Scientist: The target is a winged helix-turn-helix protein from Haloarculaceae, annotated as containing an HrcA repressor DNA-binding domain. Its site is mostly helical, with adjoining loops, and the binder is a nanobody.

The target sequence is MSLSPHTVLVTLCDRYDATEEPVAPDTVADLCGESPADVIRVLRSLCGTEFVVETDDGYRPTITAREFLRLNVELEDVVAVDVVDG

The starting nanobody is QVQLQESGGGLVQAGGSLTLSCAVSGLISSIEILGWFRQAPGKEREFVAAIRVSSGSTYYTDSVKGRFTISRDNAKNTVFLQMNSLKPEDTAVYYCAAFTPSFFSGSSDGDIGIYWGQGTQVTVSS

Folding the sequences together gives this model.
């Protein structure tokens, strides 16, 4: 149901790292499997947070966002923890 | 809602020390990460330091490692940034930030899950 800002930011960062070009919101939506309208809303909200910059050619993450996301992965015990029956 | 209020900024000589405080109120039990960011004139706001509430783990941007320490006082709902060996390039407005589960898992009400304080000015003179 809810699209997480973290997921959008990670998707944007991964794509930007691969191309080093601003990313169109439709591309972000395709990559994360969400509606373009929802993704655009989240991207614009992230622009107010210093993590994302809107350009004429799309959206890019800031260098600080990349560092923060790497830090968060290291801080978080992000093991693929499945919900086990019991 | 989370409210954040920074204090402790001021003018300090290069090589000096300063402690910033951030009073945290509202739904503080929902906070996953507390952090400090800074913004110099004409530049993007940049990450400085963060602490994960559940584990106490801390992380710092490279330019402040060994000089700055983030810490937290659970009893007083306050996060601190101890700044030592200050340099003129540390001059900036410093912002406290809180990240809630909405940032990581999403929210049905559109809340992005990031909360900022109003900032406190730190000026380091040479």
């Amino acid at each position: 149901m809810s699209l997480s800002p973290h997921t959008v930011l990670v998707t944007l960062c991964d794509r930007y790292d691969a191309t080093e070009e601003p990313v169109a919101p439709d591309t972000v939506a395709d990559l994360c499997g969400e509606s373009p309208a929802d993704v655009i809303r989240v991207l614009r909200s992230l622009c107010g947070t210093e993590f994302v910059v809107e350009t004429d050619d799309g959206y890019r993450p800031t260098i600080t966002a990349r560092e923060f996301l790497r830090l968060n992965v290291e801080l978080e015990d992000v093991v693929a923890v499945d919900v086990v029956d019991g | 809602q989370v409210q954040l209020q920074e204090s402790g900024g001021g003018l300090v000589q290069a090589g000096g020390s300063l402690t910033l405080s951030c009073a945290v109120s509202g739904l503080i039990s929902s906070i996953e990460i507390l952090g400090w960011f800074r913004q110099a004139p004409g530049k993007e706001r940049e990450f400085v330091a963060a602490i994960r509430v559940s584990s106490g783990s801390t992380y710092y941007t490279d330019s402040v490692k060994g000089r700055f320490t983030i810490s937290r006082d659970n009893a007083k709902n306050t996060v601190f940034l101890q700044m030592n060996s200050l340099k003129p390039e540390d001059t900036a407005v410093y912002y406290c930030a809180a990240f809630t589960p909405s940032f990581f898992s999403g929210s049905s009400d559109g809340d992005i899950g990031i909360y900022w304080g109003q900032g406190t000015q730190v000026t380091v003179s040479s």

Colleague: We number sequentially along each chain, without an antibody scheme. Every structure and change in binding here is computed rather than measured. Each trial is compared with the parent sequence, the best design so far.

Scientist: What does the replacement F104H do in CDR3?

Colleague: It is predicted to weaken binding. Phe104 rests against the target's His6 and Asn72, and its backbone hydrogen-bonds to Ser4. Histidine yields no reliable pose, so I can only infer that a smaller, more polar ring fits poorly.

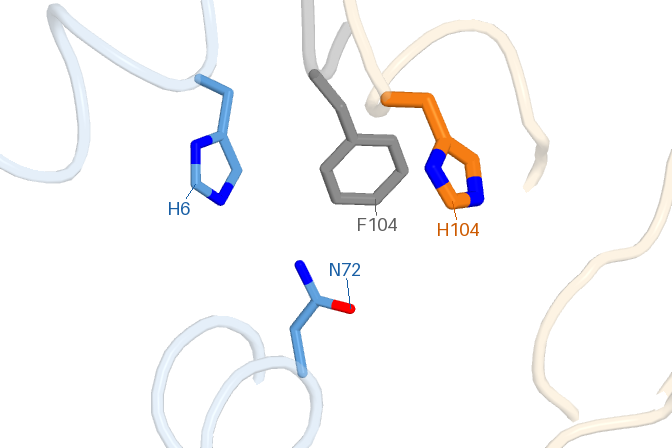
F104H beside the target's His6 and Asn72, with the old side chain gray, the new one orange and target residues blue. Here and below, any dashes link polar atoms that lie close in one sampled model; the text follows the consensus of the predictions, so the two can differ.

Scientist: And I112V, also in CDR3?

Colleague: Predicted binding is essentially unchanged. Isoleucine touches the target's Pro5, Ser45 and Leu46. Valine, one carbon smaller, gives up Leu46, apparently at little cost.

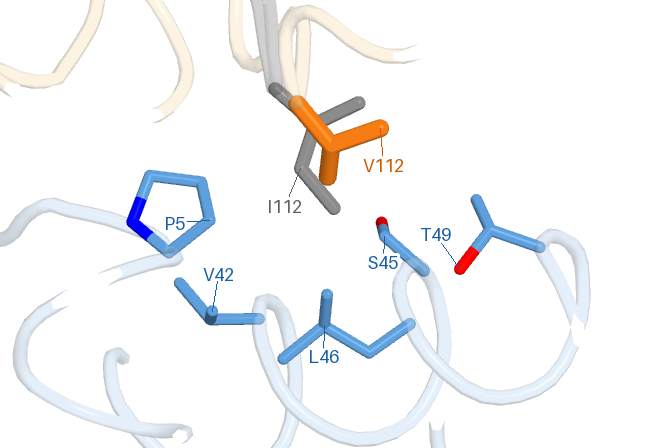
I112V with the target's Pro5, Ser45 and Leu46.

Scientist: What about S57F in CDR2?

Colleague: The prediction stays level. Serine has no consistent partner, while phenylalanine reaches the target's Leu75 and Val79. That extra hydrophobic contact brings no evident benefit, so serine stays.

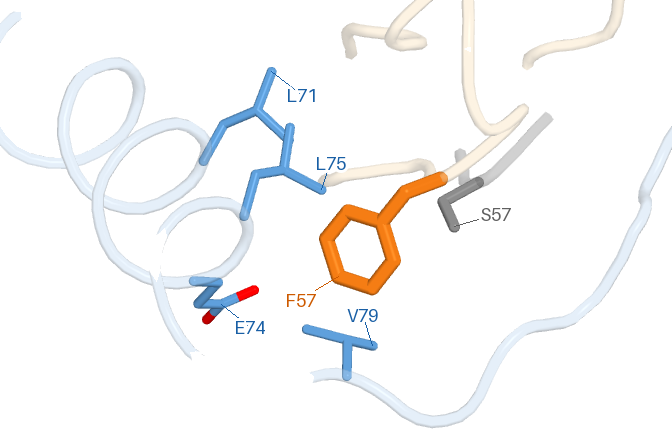
S57F near the target's Leu75 and Val79.

Scientist: How does G106K fare in CDR3?

Colleague: It is predicted to strengthen binding, and joins the parent sequence. Lysine, like glycine, only grazes the target's N-terminus. Elsewhere, the binder's Glu44, Phe47 and Ala50 gain contacts with the target's Ile63, Glu67 and Leu71, respectively, while Phe99 and Phe104 each lose an interaction. Replacing flexible glycine may reshape the loop, but lysine's own contacts don't explain the gain.

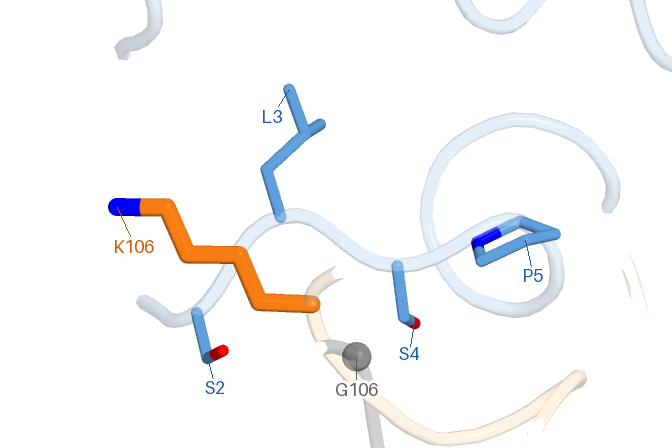
G106K alongside the target's Ser2, Leu3, Ser4 and Pro5.

Scientist: What happens with I112L?

Colleague: This replacement is predicted to weaken binding sharply. Leucine keeps the target's Pro5, Ser45 and Leu46 but misses Thr49, which isoleucine now touches. The pose shifts, and the binder's Phe103 leaves the target's Leu9. Since valine is tolerated without touching Thr49, I suspect leucine's particular shape disturbs the fit.

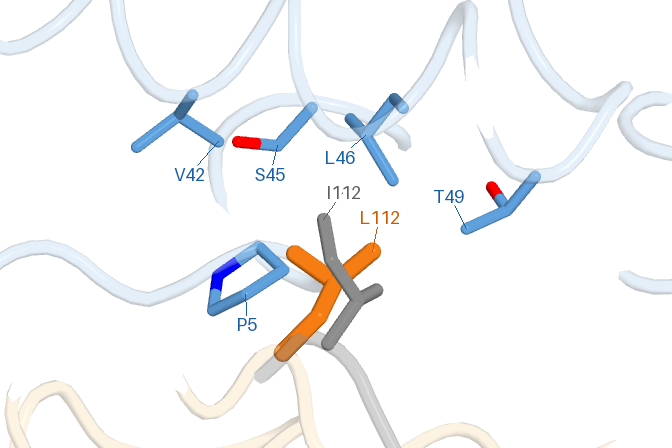
I112L among the target's Pro5, Ser45, Leu46 and Thr49.

Scientist: And I114Y, further along CDR3?

Colleague: It too is predicted to weaken binding greatly. Ile114 lies against the target's Thr49 and Phe51, whereas tyrosine leaves the complex without a dependable pose. A long ring with a polar tip may not fit there.

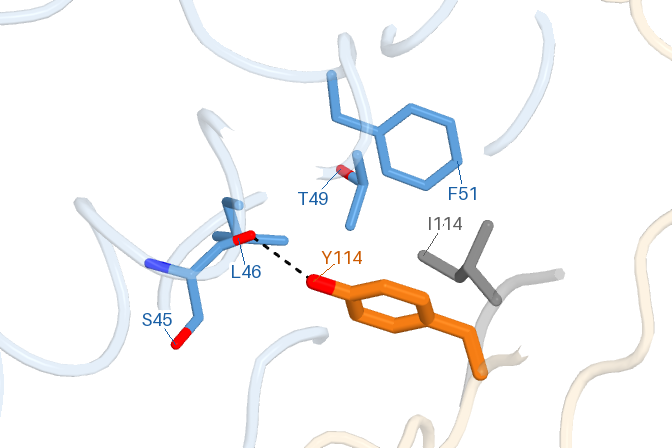
I114Y near the target's Thr49 and Phe51.

Scientist: What does F104Y do?

Colleague: Tyrosine is predicted to strengthen binding, and is carried forward. It keeps phenylalanine's contact with the target's His6 and adds a hydrogen bond to Asn72. Given the histidine result, the position seems to favor a six-membered ring, with a hydroxyl reaching the nearby amide.

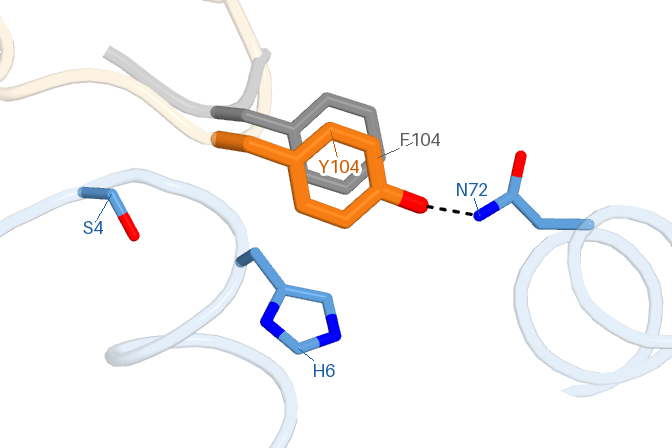
F104Y with the target's Ser4, His6 and Asn72.

Scientist: Suppose I33L in CDR1 comes with F103Y, S105W and K106R in CDR3?

Colleague: Together they are predicted to weaken binding substantially. In the parent sequence, Phe103 nestles among the target's Pro5, His6, Leu9, Phe51 and Phe68. The pose shifts, sending Tyr103 to the target's Val79, while the binder's Trp105 takes over Pro5, His6 and Leu9. The binder's residue 33 trades the target's Leu75 for Phe68, and Arg106 only brushes Ser4. Tryptophan may compete for the same patch, but no single replacement can be blamed.

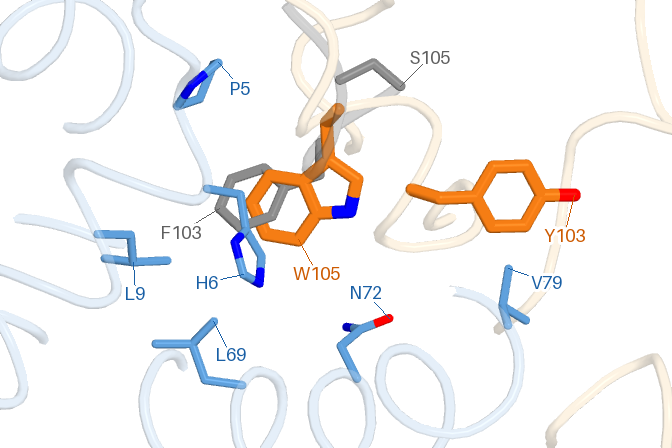
F103Y and S105W near the target's Pro5, His6, Leu9 and Val79, with the old binder laid onto the new pose.

Scientist: How about S54R and Y59R in CDR2, with F103N and S107R in CDR3?

Colleague: That set is predicted to weaken binding severely, and no trustworthy pose emerges. It removes both Phe103's ring and Tyr59's, which lies on the target's Leu71, Glu74 and Leu75. Ser54 has no regular partner, and Ser107 bonds through its backbone to the target's Leu3. Lost hydrophobic packing is a plausible cause, though the effects can't be separated.

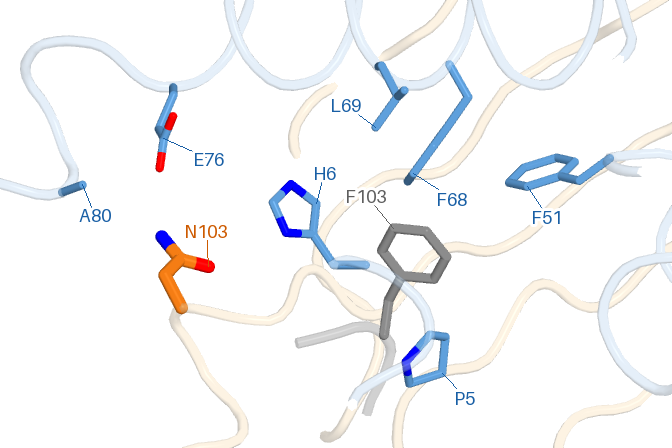
F103N near the target's Pro5, His6, Phe51 and Phe68, with the variant laid onto the earlier design's pose.

Scientist: What does I112P give?

Colleague: There is no appreciable predicted change, so isoleucine stays. Proline retains the target's Pro5, Ser45 and Thr49 and lets go of Leu46. Its compact ring apparently covers enough of this surface.

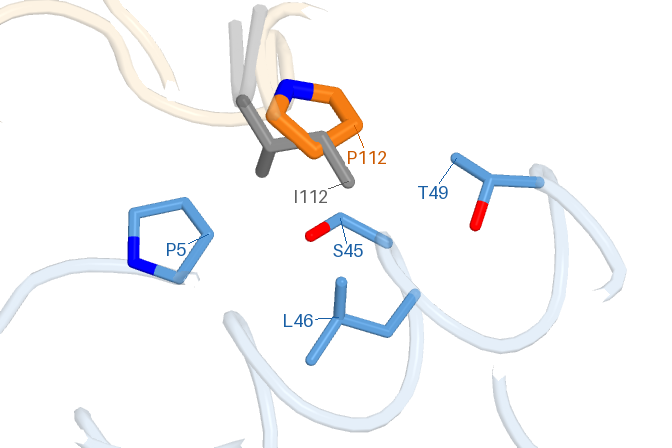
I112P with the target's Pro5, Ser45, Leu46 and Thr49.

Scientist: And R52I in CDR2?

Colleague: Isoleucine is predicted to weaken binding markedly. Arginine both leans on the target's Leu75 and hydrogen-bonds to its backbone, while isoleucine can only lean. Farther away, the binder's Arg45 loses its salt bridge with the target's Glu50. Hydrophobic contact alone seems insufficient at position 52.

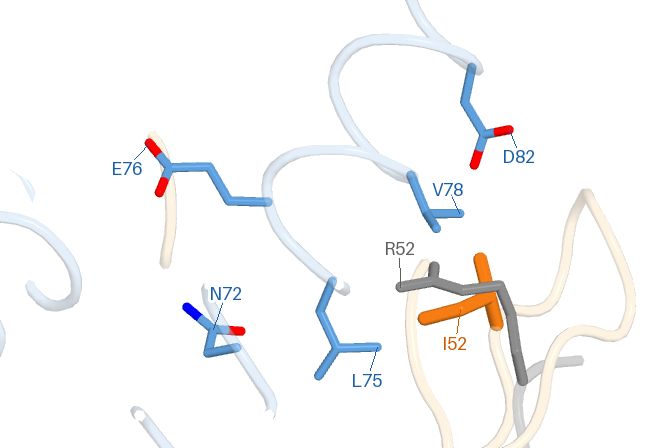
R52I near the target's Asn72, Leu75 and Glu76.

Scientist: What comes of E32D in CDR1?

Colleague: The shorter acid is predicted to strengthen binding, and enters the parent sequence. Glutamate has no lasting contact, and aspartate just skims the target's Asn72. The binder's Phe99 gains the target's Leu71, and Phe103 gains Leu46, so the benefit may be indirect.

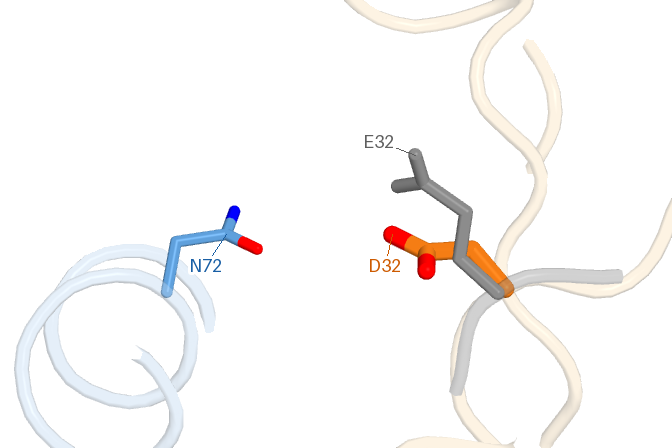
E32D beside the target's Asn72.

Scientist: How does I112F compare?

Colleague: Predicted binding holds about steady, and isoleucine remains. Phenylalanine keeps the target's Pro5, Ser45 and Leu46, exchanging Thr49 for Val42. With a ring this large tolerated, size alone can't explain the leucine result.

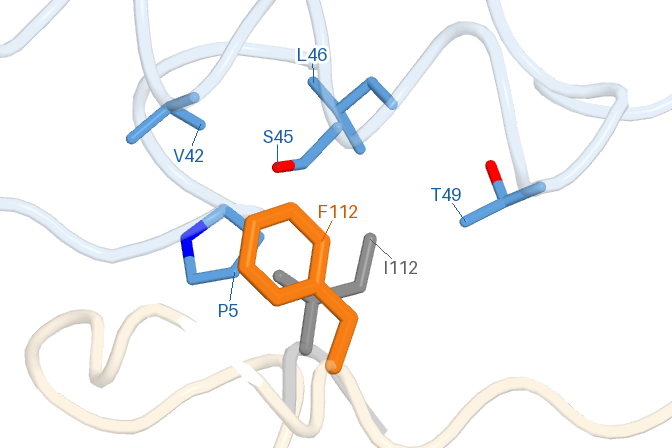
I112F among the target's Pro5, Val42, Ser45, Leu46 and Thr49.

Scientist: What about F103Y alone?

Colleague: It is predicted to weaken binding considerably. Tyrosine adds a hydrogen bond to the target's His6 but loses phenylalanine's contacts with Leu46 and Phe51. The salt bridge from the binder's Arg45 also goes. Unlike at position 104, the hydroxyl probably intrudes on a largely nonpolar pocket.

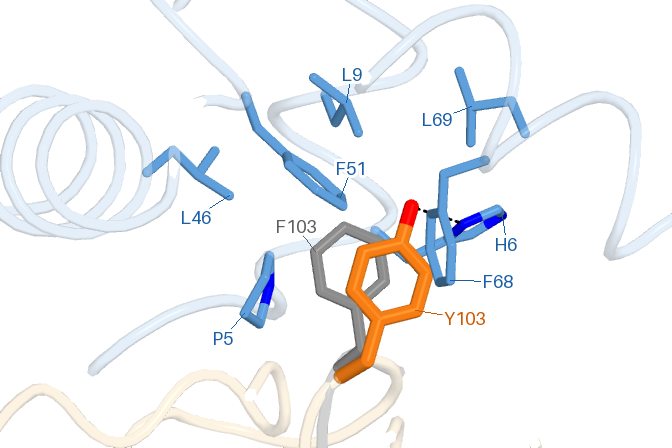
F103Y with the target's His6, Leu9, Leu46, Phe51 and Phe68.

Scientist: And R52H?

Colleague: Histidine is predicted to weaken binding by a wide margin. It still touches the target's Leu75, but lacks the salt bridge arginine now makes with Glu76. As with isoleucine, the binder's Arg45 parts from the target's Glu50. Both results suggest that position 52 needs arginine's reach and charged, hydrogen-bonding tip.

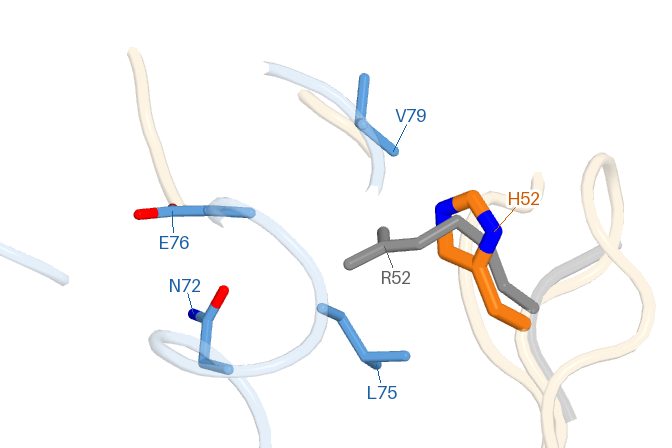
R52H near the target's Leu75 and Glu76.

Scientist: What if T58I in CDR2 is combined with P101E, F103L and I112P in CDR3?

Colleague: The combination is predicted to strengthen binding, and all four carry forward. Leu103 touches less than phenylalanine does, but keeps the target's Phe68 and the backbone bond with His6, adding another to Ser4. Pro112 preserves isoleucine's contacts. Position 58 still only grazes the target, and 101 has no stable partner. Elsewhere, the binder's Arg52 gains a bond to the target's Asn72 backbone. Proline alone was neutral in an earlier parent sequence, and no replacement can claim the credit.

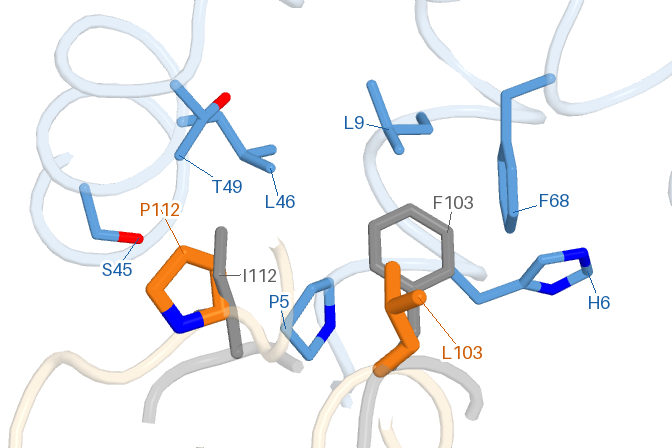
F103L and I112P with the target's Pro5, His6, Ser45, Leu46, Thr49 and Phe68.

Scientist: What does S107P do in CDR3?

Colleague: It leaves predicted binding much the same, so serine stays. Serine brushes the target's Leu3 and Val42, while proline settles against Pro5 and Val42. The binder's Glu46 also approaches the target's Glu67, and those like charges might offset the added packing.

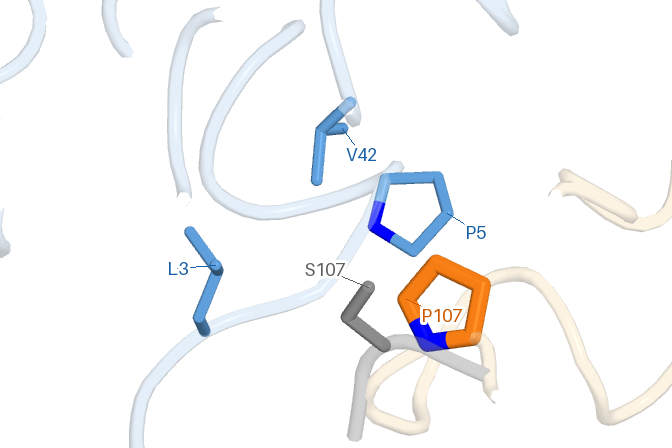
S107P near the target's Leu3, Pro5 and Val42.

Scientist: And Y59T in CDR2?

Colleague: The predicted effect is negligible, and tyrosine stays. Threonine keeps the target's Leu71, Glu74 and Leu75 and adds a hydrogen bond to Glu74, so an aromatic ring appears optional here.

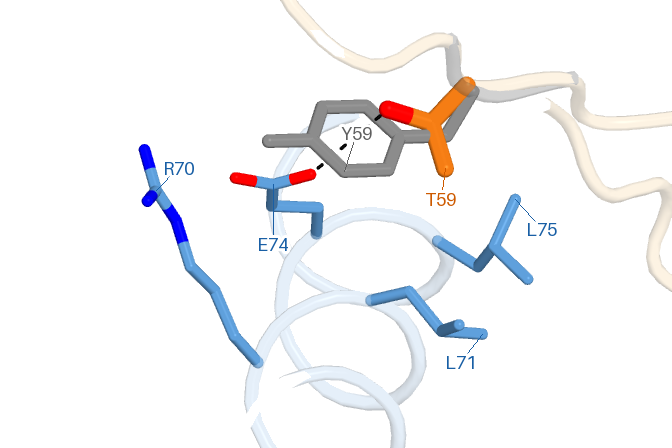
Y59T with the target's Leu71, Glu74 and Leu75.

Scientist: Which design is best overall?

Colleague: The one carrying E32D, T58I, P101E, F103L, F104Y, G106K and I112P. Together they are predicted to strengthen binding greatly over the start, with a confidently modelled interface.

Its sequence is QVQLQESGGGLVQAGGSLTLSCAVSGLISSIDILGWFRQAPGKEREFVAAIRVSSGSIYYTDSVKGRFTISRDNAKNTVFLQMNSLKPEDTAVYYCAAFTESLYSKSSDGDPGIYWGQGTQVTVSS

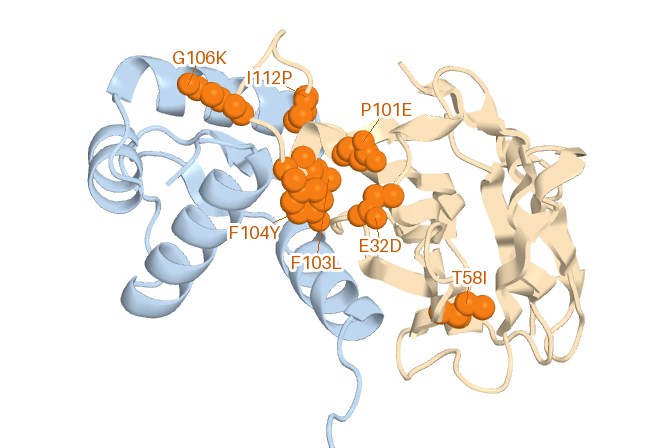
The final complex, with the target pale blue, the binder pale orange and side chains that differ from the start as orange spheres.

Scientist: So what does this target want from a binder?

Colleague: The predictions favor a nonpolar residue at binder position 103, phenylalanine or, in the final combination, leucine, facing the target's Phe68 and backbone-bonded to His6. They favor Tyr104 reaching the target's Asn72, Arg52 making polar bonds around Asn72 to Glu76, and Ile114 against Thr49 and Phe51. Lys106 and Asp32 also help, perhaps indirectly. Position 112 accepts isoleucine, valine, proline or phenylalanine, and 59 takes tyrosine or threonine.

The rest of the modelled interface goes untested. The binder's Phe37, Phe47, Phe99 and Trp116 supply aromatic packing, while its Glu44 and Arg45 pair with the target's Arg60 and Glu50.

The predictions argue against tyrosine at binder positions 103 and 114, histidine at 104, leucine at 112, and isoleucine or histidine at 52. Added packing from positions 57 and 107 earns no predicted gain.